Designing an antibody against a DUF1330 protein

The target is a DUF1330 domain-containing protein from Xanthomonadaceae: MSAYLIGNVEIHDEHTIDEYRRRALPLVEKFGGKAIVIDATPVYFEGNWIPRNMILLEFPSLSAIRSLLSSPEYAPLAAMRQSSAHTDLVAFGAD

The starting antibody Fv, with heavy (HC) and light (LC) chains each numbered sequentially: VH: QVQLQESGPGLVKPSETLSLTCTVSGGSIFYRTDLWTWIRQSPGKGLEWIGHIDAKGEANYNPSLKSRLTISIDTSKTQFSLKLSSVTAADTAIYYCVRVNRSSRSAIWGQGTMVTVSS VL: DIQMTQSPSSLSASVGDRVTITCQASQDVIRLLNWYQQKPGKAPKLLIYDADRLQTGVPSRFSGSGSGTDFTFTISSLQPEDIATYFCQHDYEEPEAFGGGTKVEIK

Predicted starting complex, target first:
Amino acid sequence: MSAYLIGNVEIHDEHTIDEYRRRALPLVEKFGGKAIVIDATPVYFEGNWIPRNMILLEFPSLSAIRSLLSSPEYAPLAAMRQSSAHTDLVAFGAD
Amino acid sequence: QVQLQESGPGLVKPSETLSLTCTVSGGSIFYRTDLWTWIRQSPGKGLEWIGHIDAKGEANYNPSLKSRLTISIDTSKTQFSLKLSSVTAADTAIYYCVRVNRSSRSAIWGQGTMVTVSS
Amino acid sequence: DIQMTQSPSSLSASVGDRVTITCQASQDVIRLLNWYQQKPGKAPKLLIYDADRLQTGVPSRFSGSGSGTDFTFTISSLQPEDIATYFCQHDYEEPEAFGGGTKVEIK
């Protein structure tokens, strides 16, 4: 029924990331998303992947996630995020 | 630039409470990924992690000190603090406050303050 | 609790020498192992995090390697300004812990 967007965010410009979050969260909500977890510090159990700061967003569908990420409103925010952090984003769930 | 400065008495009598404040200046502080940390350094034990606190006031303490230790944060004053009760000579050390950011993997240290426990 | 055993406790080397310091964790810390430099009278400074990643502004002659329990810190060509004590530290779980330090001197 839901889809999830998972991100690993390795911040190198905290000021810019704070501004990004302020602008991005309302846009996430406009596309039907909500934040489940922001800025989670992982607990490590095994493997070589050392994610730093995890986010988990819930959306009604993968289509909603695609619409947000491809929207003209998001493009400048994506640039802001990418200039201030290394990010890995994946999604899974219902169409 | 973020700067940290420790303050408090340099001399504390045995059995009393050591109280230190770290004043944070020079920028946006108290991000959710910041851990406001106390570390001390002594000739006998070297560098010892005391504990840390996040912006929401959630603290974690070294178990060896936990029964005597309180770390507090006051975001309105841009300060966090250490109280260590029932001190002995073993608590004589240089005390550092440190801003550790888990996301950027940065650490910003204060200059340190010497605390001597002596009669 | 996880203990860090660091060796040697001190060493002397000439300018230009390769310097190697080792650190052993009592339990698996994966790659959550950091290296600090402390010059006399100053606070420690983070040089390397996550075993092998250089902090911004740190010269490339400093490097780290290892995973699990065994870690190595290397200065490829010792410089006079590298006189300091070096510490490893894990931040895998609480309490965090530091090694005993390695004092590096110039001959």
């Amino acid at each position: 029924m839901s889809a999830y967007l998972i991100g690993n965010v390795e911040i190198h410009d905290e000021h810019t990331i704070d501004e990004y979050r302020r602008r991005a969260l309302p846009l996430v909500e406009k596309f039907g998303g909500k934040a489940i977890v922001i800025d989670a510090t992982p607990v490590y159990f095994e493997g070589n992947w050392i994610p730093r700061n995890m986010i988990l967003l819930e959306f009604p569908s993968l289509s909603a996630i695609r619409s947000l990420l491809s929207s003209p409103e998001y493009a400048p925010l994506a640039a802001m995020r990418q200039s201030s952090a290394h990010t890995d984003l994946v999604a899974f769930g219902a169409d | 630039q973020v700067q940290l400065q420790e303050s408090g008495p340099g001399l504390v009598k045995p059995s009393e409470t050591l109280s230190l404040t770290c004043t944070v200046s020079g920028g946006s502080i108290f991000y959710r990924t910041d851990l406001w940390t106390w570390i001390r350094q002594s000739p006998g034990k070297g560098l010892e992690w005391i504990g840390h606190i996040d912006a929401k006031g959630e603290a974690n303490y070294n178990p060896s000190l936990k029964s005597r230790l309180t770390i507090s944060i006051d975001t309105s004053k841009t300060q966090f603090s250490l109280k260590l009760s029932s001190v002995t000579a073993a608590d004589t050390a240089i005390y550092y406050c440190v801003r550790v950011n888990r996301s950027s993997r940065s650490a910003i240290w204060g200059q340190g303050t010497m605390v001597t426990v002596s009669s | 609790d996880i203990q860090m055993t660091q060796s040697p406790s001190s060493l002397s080397a000439s300018v230009g020498d390769r310097v190697t310091i080792t650190c052993q964790a009592s339990q698996d810390v994966i790659r959550l192992l950091n290296w600090y430099q402390q010059k006399p009278g100053k606070a420690p400074k983070l040089l390397i995090y996550d075993a092998d990643r250089l902090q911004t502004g740190v010269p490339s002659r400093f490097s780290g390697s290892g995973s699990g329990t065994d870690f190595t810190f290397t200065i490829s060509s010792l410089q006079p300004e590298d006189i300091a004590t070096y510490f490893c530290q894990h931040d895998y779980e609480e309490p965090e812990a530091f090694g005993g330090g390695t004092k590096v001197e110039i001959k």

All structures here are predictions, and the binding outcomes are computed from them rather than measured.

1. Problem: The starting design is the current lead. In CDR-H3, HC R99 forms a salt bridge with target E14, and HC N101 hydrogen-bonds to it. What follows from R to K at position 99 with N to D at position 101? Solution: Computed binding goes down, and the mutant is dropped. It cannot be placed reliably on the target. Aspartate may repel the glutamate, but neither mutation is tested alone.

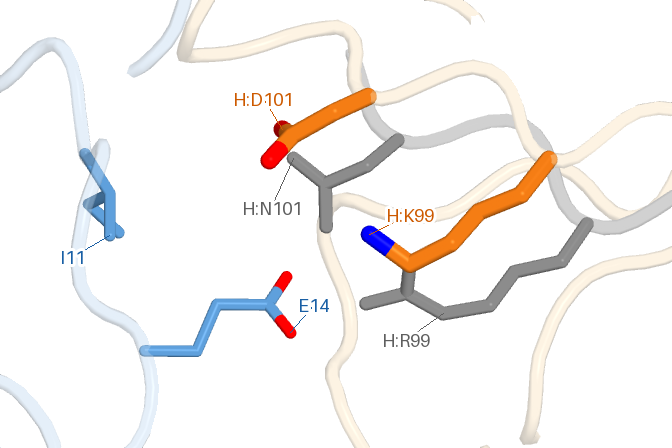
HC R99K and N101D near target I11 and E14, with old side chains gray, new ones orange and target residues blue. Dashes in these pictures mark polar contacts in a single prediction; the text follows the consensus of the predictions, so the two can differ.

2. Problem: HC D34 in CDR-H1 lies near the like-charged target E14, and LC I30 in CDR-L1 rests against target E46. How do D to L at HC position 34 and I to L at LC position 30 fare? Solution: The modelled interaction gets stronger, making this the current lead. HC L34 grazes target E14, while LC L30 contacts both target Y44 and E46. Relieved repulsion, added packing or both could be responsible.

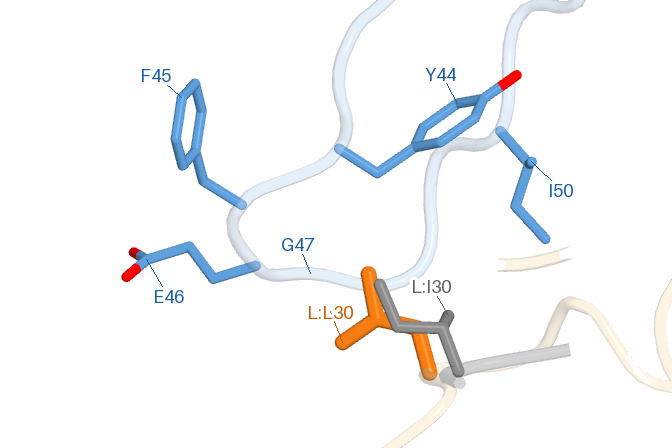
LC I30L beside target Y44 and E46.

3. Problem: HC Y31 lies against target E14 and D18 and hydrogen-bonds to the backbone of target H15. What does Y to S at position 31 do? Solution: It is predicted to weaken binding and is discarded. Serine touches and hydrogen-bonds to target E14 alone, and probably covers too little of this helix.

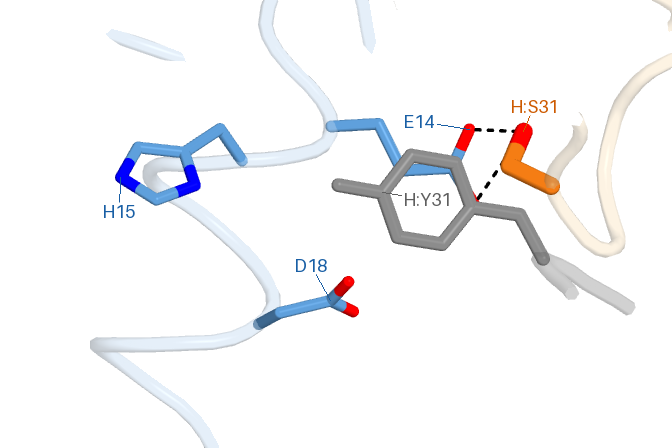
HC Y31S with target E14, H15 and D18.

4. Problem: HC R102 hydrogen-bonds to the target's D39 backbone and to T41, which it also leans on. Does R to K at position 102 matter? Solution: The mutation is predicted to be harmless but brings no gain, so the current lead stays. Lysine only skims target T41 and R52; the contacts do not explain why the lost bonds cost so little.

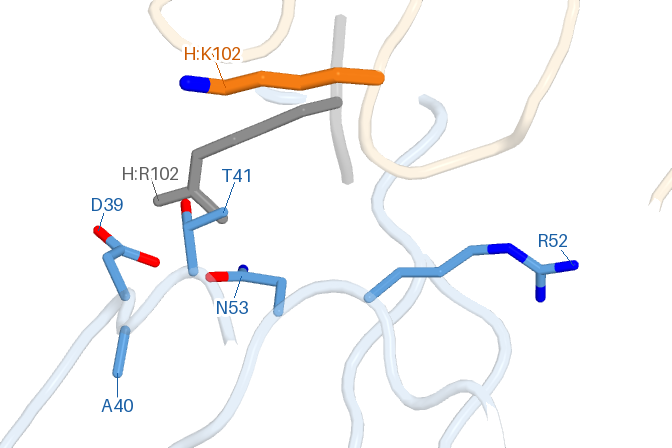
HC R102K near target D39, T41 and R52.

5. Problem: LC L32 sits against target Y44 and I50. LC D50, in CDR-L2, touches target I50 and forms a salt bridge with target R52. What about L to W at position 32 with D to F at position 50? Solution: Computed binding goes down sharply, and neither is kept. No dependable binding arrangement emerges. Crowding or the removal of the charge pair could be to blame.

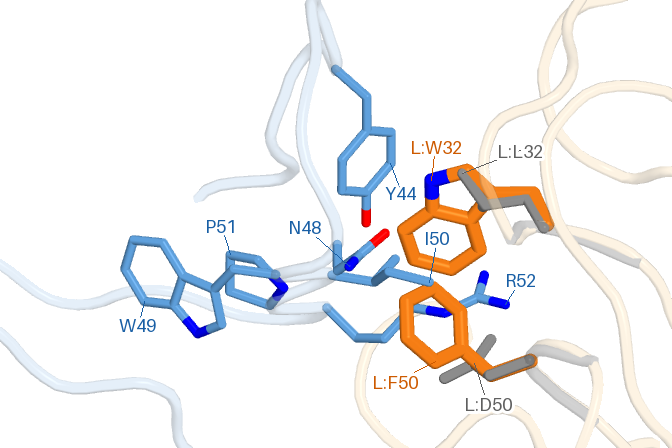
LC L32W and D50F, laid onto the earlier design's pose, near target Y44, I50 and R52.

6. Problem: LC R31 lies along target N48 and I50, while LC R53 brushes target E10. What comes of R to F at position 31 and R to P at position 53? Solution: The pair is predicted to be harmful and is set aside. The mutant's placement is uncertain. Losing positive charge may matter near an acidic target, or proline may distort CDR-L2.

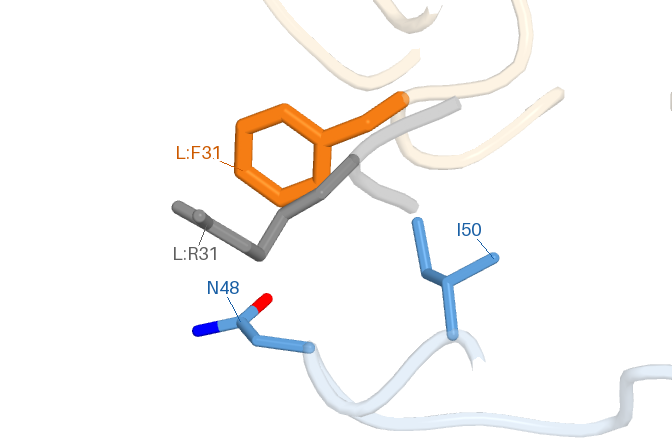
LC R31F beside target N48 and I50.

7. Problem: LC L32 contacts target Y44 and I50. How does L to F at position 32 compare? Solution: The modelled interaction gets weaker, so leucine stays. Phenylalanine keeps both partners and reaches target R52, while HC S103 trades packing for a hydrogen bond at target N53. The ring may be too bulky, nudging the interface.

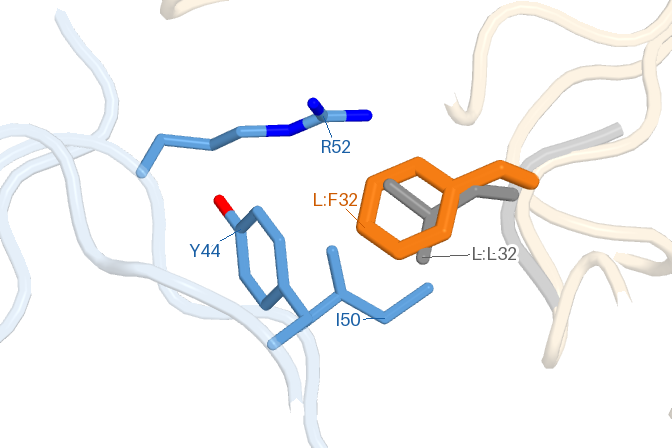
LC L32F with target Y44, I50 and R52.

8. Problem: HC S103 hydrogen-bonds to the backbone of target strand residues V9 and I11 and touches target N53. What happens with S to R at position 103? Solution: This is predicted to weaken binding greatly and is rejected. The mutant finds no convincing position, perhaps because arginine cannot fit where serine nestles against the strand.

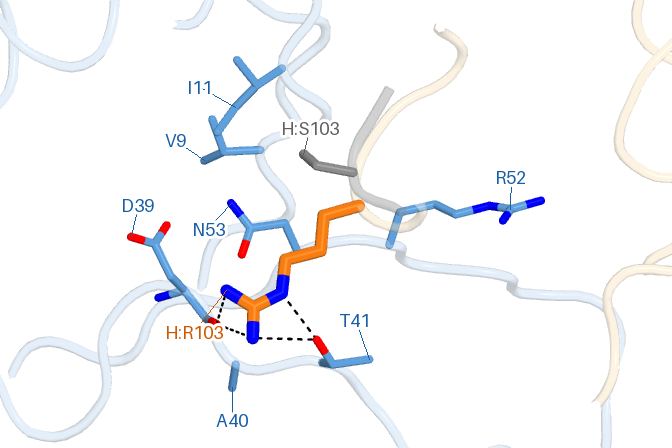
HC S103R near target V9, I11 and N53.

9. Problem: HC N101 hydrogen-bonds to target E14. What is the effect of N to S at position 101? Solution: Computed binding goes up substantially, and this mutant becomes the current lead. Serine makes only faint contact with target I11 and E14, but HC S103 and S104 now press against target E10. A smaller residue seems to let CDR-H3 settle better, outweighing the lost bond.

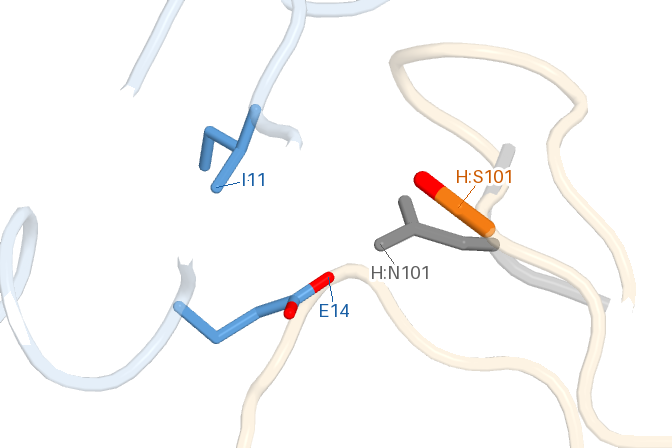
HC N101S with target I11 and E14.

10. Problem: HC R102 now hydrogen-bonds to target T41 and N53 and the backbones of target D39 and R52. LC E94 in CDR-L3 has no lasting contact. How do R to K at HC position 102 and E to P at LC position 94 fare? Solution: Computed binding goes down, and both are dropped. Lysine bonds only to target T41, proline makes no steady contact, and HC S103 and R105 lose packing. The thinner bond network is a plausible cause, though proline could contribute.

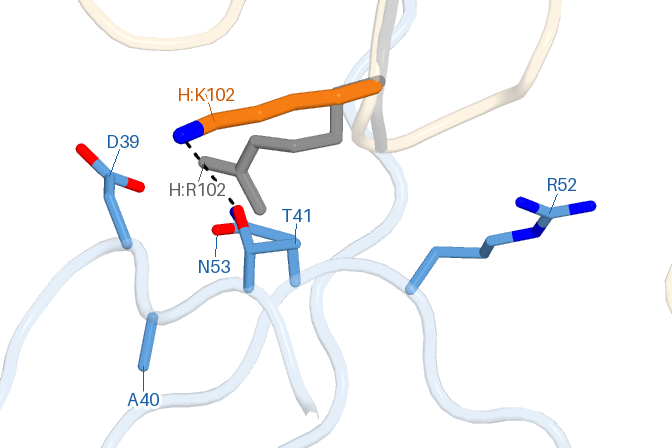
HC R102K among target D39, T41, R52 and N53.

11. Problem: With HC R102 still bonded to target D39, T41, R52 and N53, what does R to K at position 102 do alone? Solution: It is predicted to be harmful, so arginine remains. Lysine again bonds only to target T41. The same swap was neutral in mutant 4, suggesting that arginine's branched tip matters more once it has additional partners.

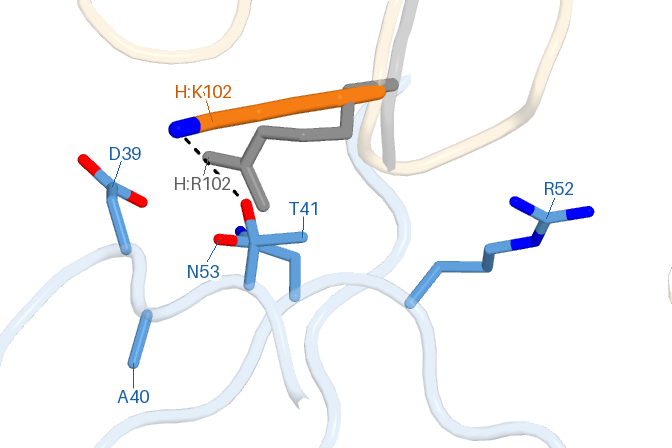
HC R102K with target D39, T41, R52 and N53.

12. Problem: HC Y31 covers target E14, H15 and D18, and LC L32 meets target Y44 and I50. What about Y to L at HC position 31 with L to K at LC position 32? Solution: The modelled interaction gets much weaker, and the current lead stands. The complex cannot be modelled with confidence. A charge in a hydrophobic patch is probably costly, though losing the tyrosine may also count.

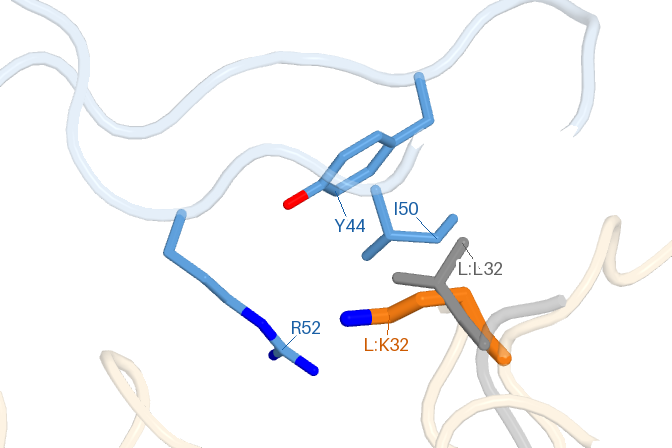
LC L32K near target Y44, I50 and R52.

13. Problem: HC S103 touches target E10 and N53 and hydrogen-bonds to the target's I11 backbone. How does S to F at position 103 turn out? Solution: Computed binding goes down steeply, so serine is retained. Phenylalanine bonds backbone to backbone with target I11 and contacts target I11, D39, T41 and N53, but HC R102 loses its hold on target T41. The ring apparently displaces its neighbour.

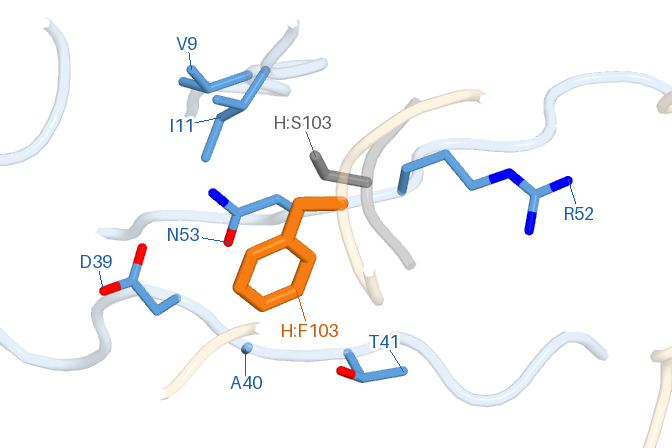
HC S103F with target I11, D39, T41 and N53.

14. Problem: HC S101 only grazes target I11 and E14. What results from S to H at position 101? Solution: The mutation is predicted to be very harmful and is discarded. Histidine touches and hydrogen-bonds to target E14, while HC S103 and S104 come away from target E10. This reverses the gains of mutant 9, supporting the idea that small size matters here.

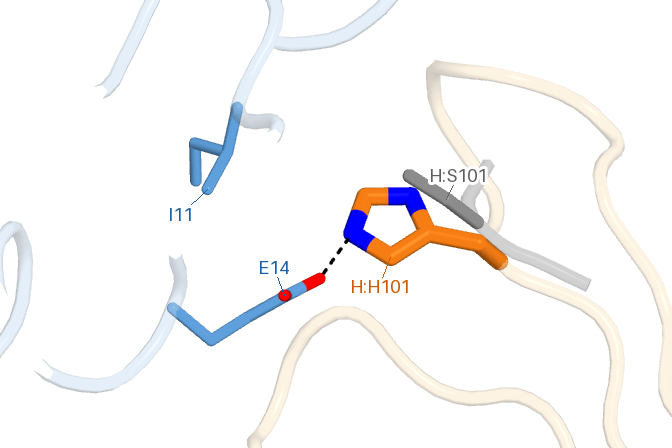
HC S101H beside target I11 and E14.

15. Problem: LC L32 still rests on target Y44 and I50. What does L to W at position 32 do by itself? Solution: It is predicted to weaken binding severely and is not kept. No trustworthy complex emerges. With phenylalanine also unfavorable, room here appears limited.

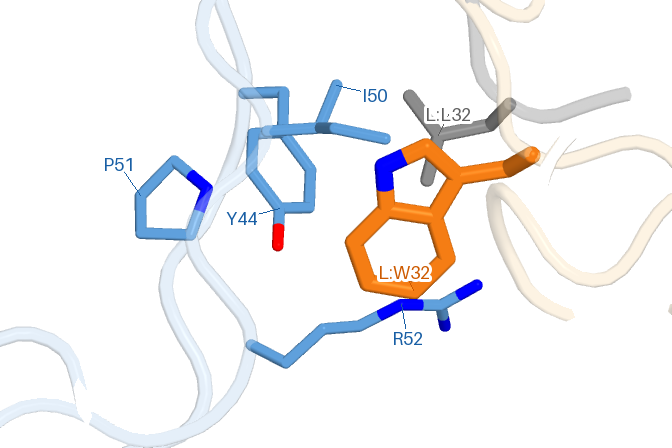
LC L32W near target Y44, I50 and R52.

16. Problem: HC S103 meets target E10, I11 and N53. How does S to R at position 103 fare now that HC position 101 is serine? Solution: The modelled interaction gets far weaker, leaving the current lead in place. Arginine forms salt bridges with target E14 and D39 but approaches the positive target R21, and HC R102 loses its bond to target T41. As with phenylalanine, bulk probably disrupts more than the new contacts repay.

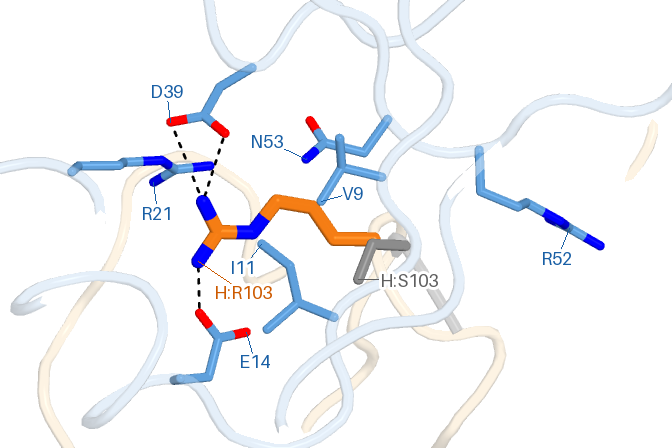
HC S103R with target E14, R21 and D39.

17. Problem: HC R99 forms a salt bridge with target E14, and LC L30 lies against target Y44 and E46. What follows from R to G at HC position 99 and L to D at LC position 30? Solution: Computed binding goes down a long way, and neither is adopted. Glycine has no steady partner, and aspartate just brushes target G47. The lost salt bridge, lost packing or an acid near target E46 could each contribute.

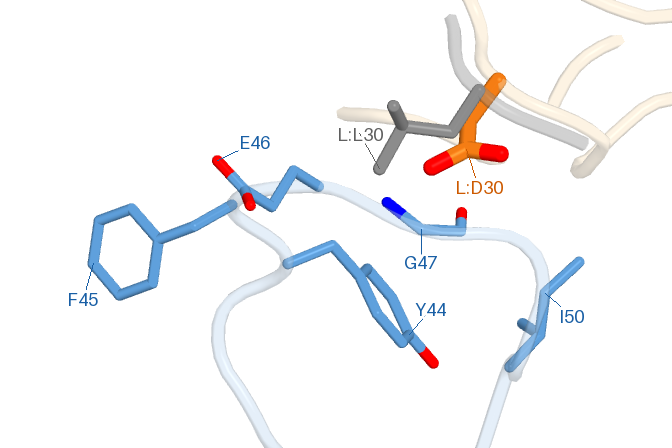
LC L30D near target Y44, E46 and G47.

18. Problem: HC S104 touches target E10 and hydrogen-bonds to the target's I11 backbone, while LC Y92 skims target Y44. What about S to N at HC position 104 with Y to R at LC position 92? Solution: The pair is predicted to be helpful and becomes the current lead. Asparagine keeps the backbone bond, and arginine bonds to the target's Y44 backbone. HC T33 gains a bond to target E14, and LC L30 reaches target I50. These additions may explain the gain, but neither mutation can be credited separately.

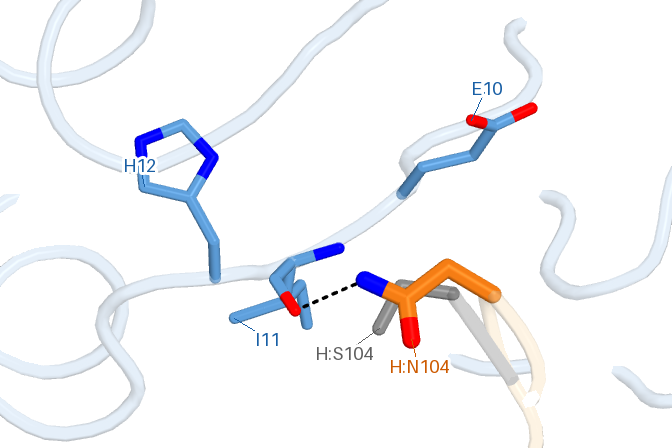
HC S104N beside target E10 and I11.

Mutant 18 is the best design overall, with a confidently modelled interface and far stronger predicted binding than the start. It carries HC D34L, N101S and S104N, plus LC I30L and Y92R.

Its sequence is: VH: QVQLQESGPGLVKPSETLSLTCTVSGGSIFYRTLLWTWIRQSPGKGLEWIGHIDAKGEANYNPSLKSRLTISIDTSKTQFSLKLSSVTAADTAIYYCVRVSRSNRSAIWGQGTMVTVSS VL: DIQMTQSPSSLSASVGDRVTITCQASQDVLRLLNWYQQKPGKAPKLLIYDADRLQTGVPSRFSGSGSGTDFTFTISSLQPEDIATYFCQHDREEPEAFGGGTKVEIK

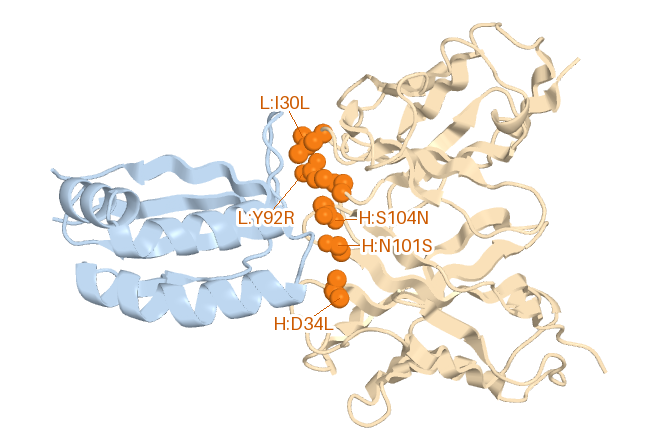
The whole final complex, with the target pale blue, the binder pale orange and side chains that differ from the start as orange spheres.

The predictions favor a CDR-H3 that fits closely against the target strand around E10 and I11. That means small serines at HC 101 and 103, and arginine at HC 102 to hydrogen-bond with target D39, T41, R52 and N53. The target's E14–D18 helix favors a broad tyrosine at HC 31, while target Y44 and I50 favor leucine over aromatic rings at LC 32.

On less direct evidence, from paired mutations, they also favor leucines at HC 34 and LC 30, asparagine at HC 104 and arginine at LC 92, along with keeping HC R99 and the salt bridge from LC D50 to target R52. Acids near target E14 or E46 look best avoided. The clearest thing to avoid is bulk at HC 101, HC 103 or LC 32, where larger side chains weaken predicted binding even when they add contacts.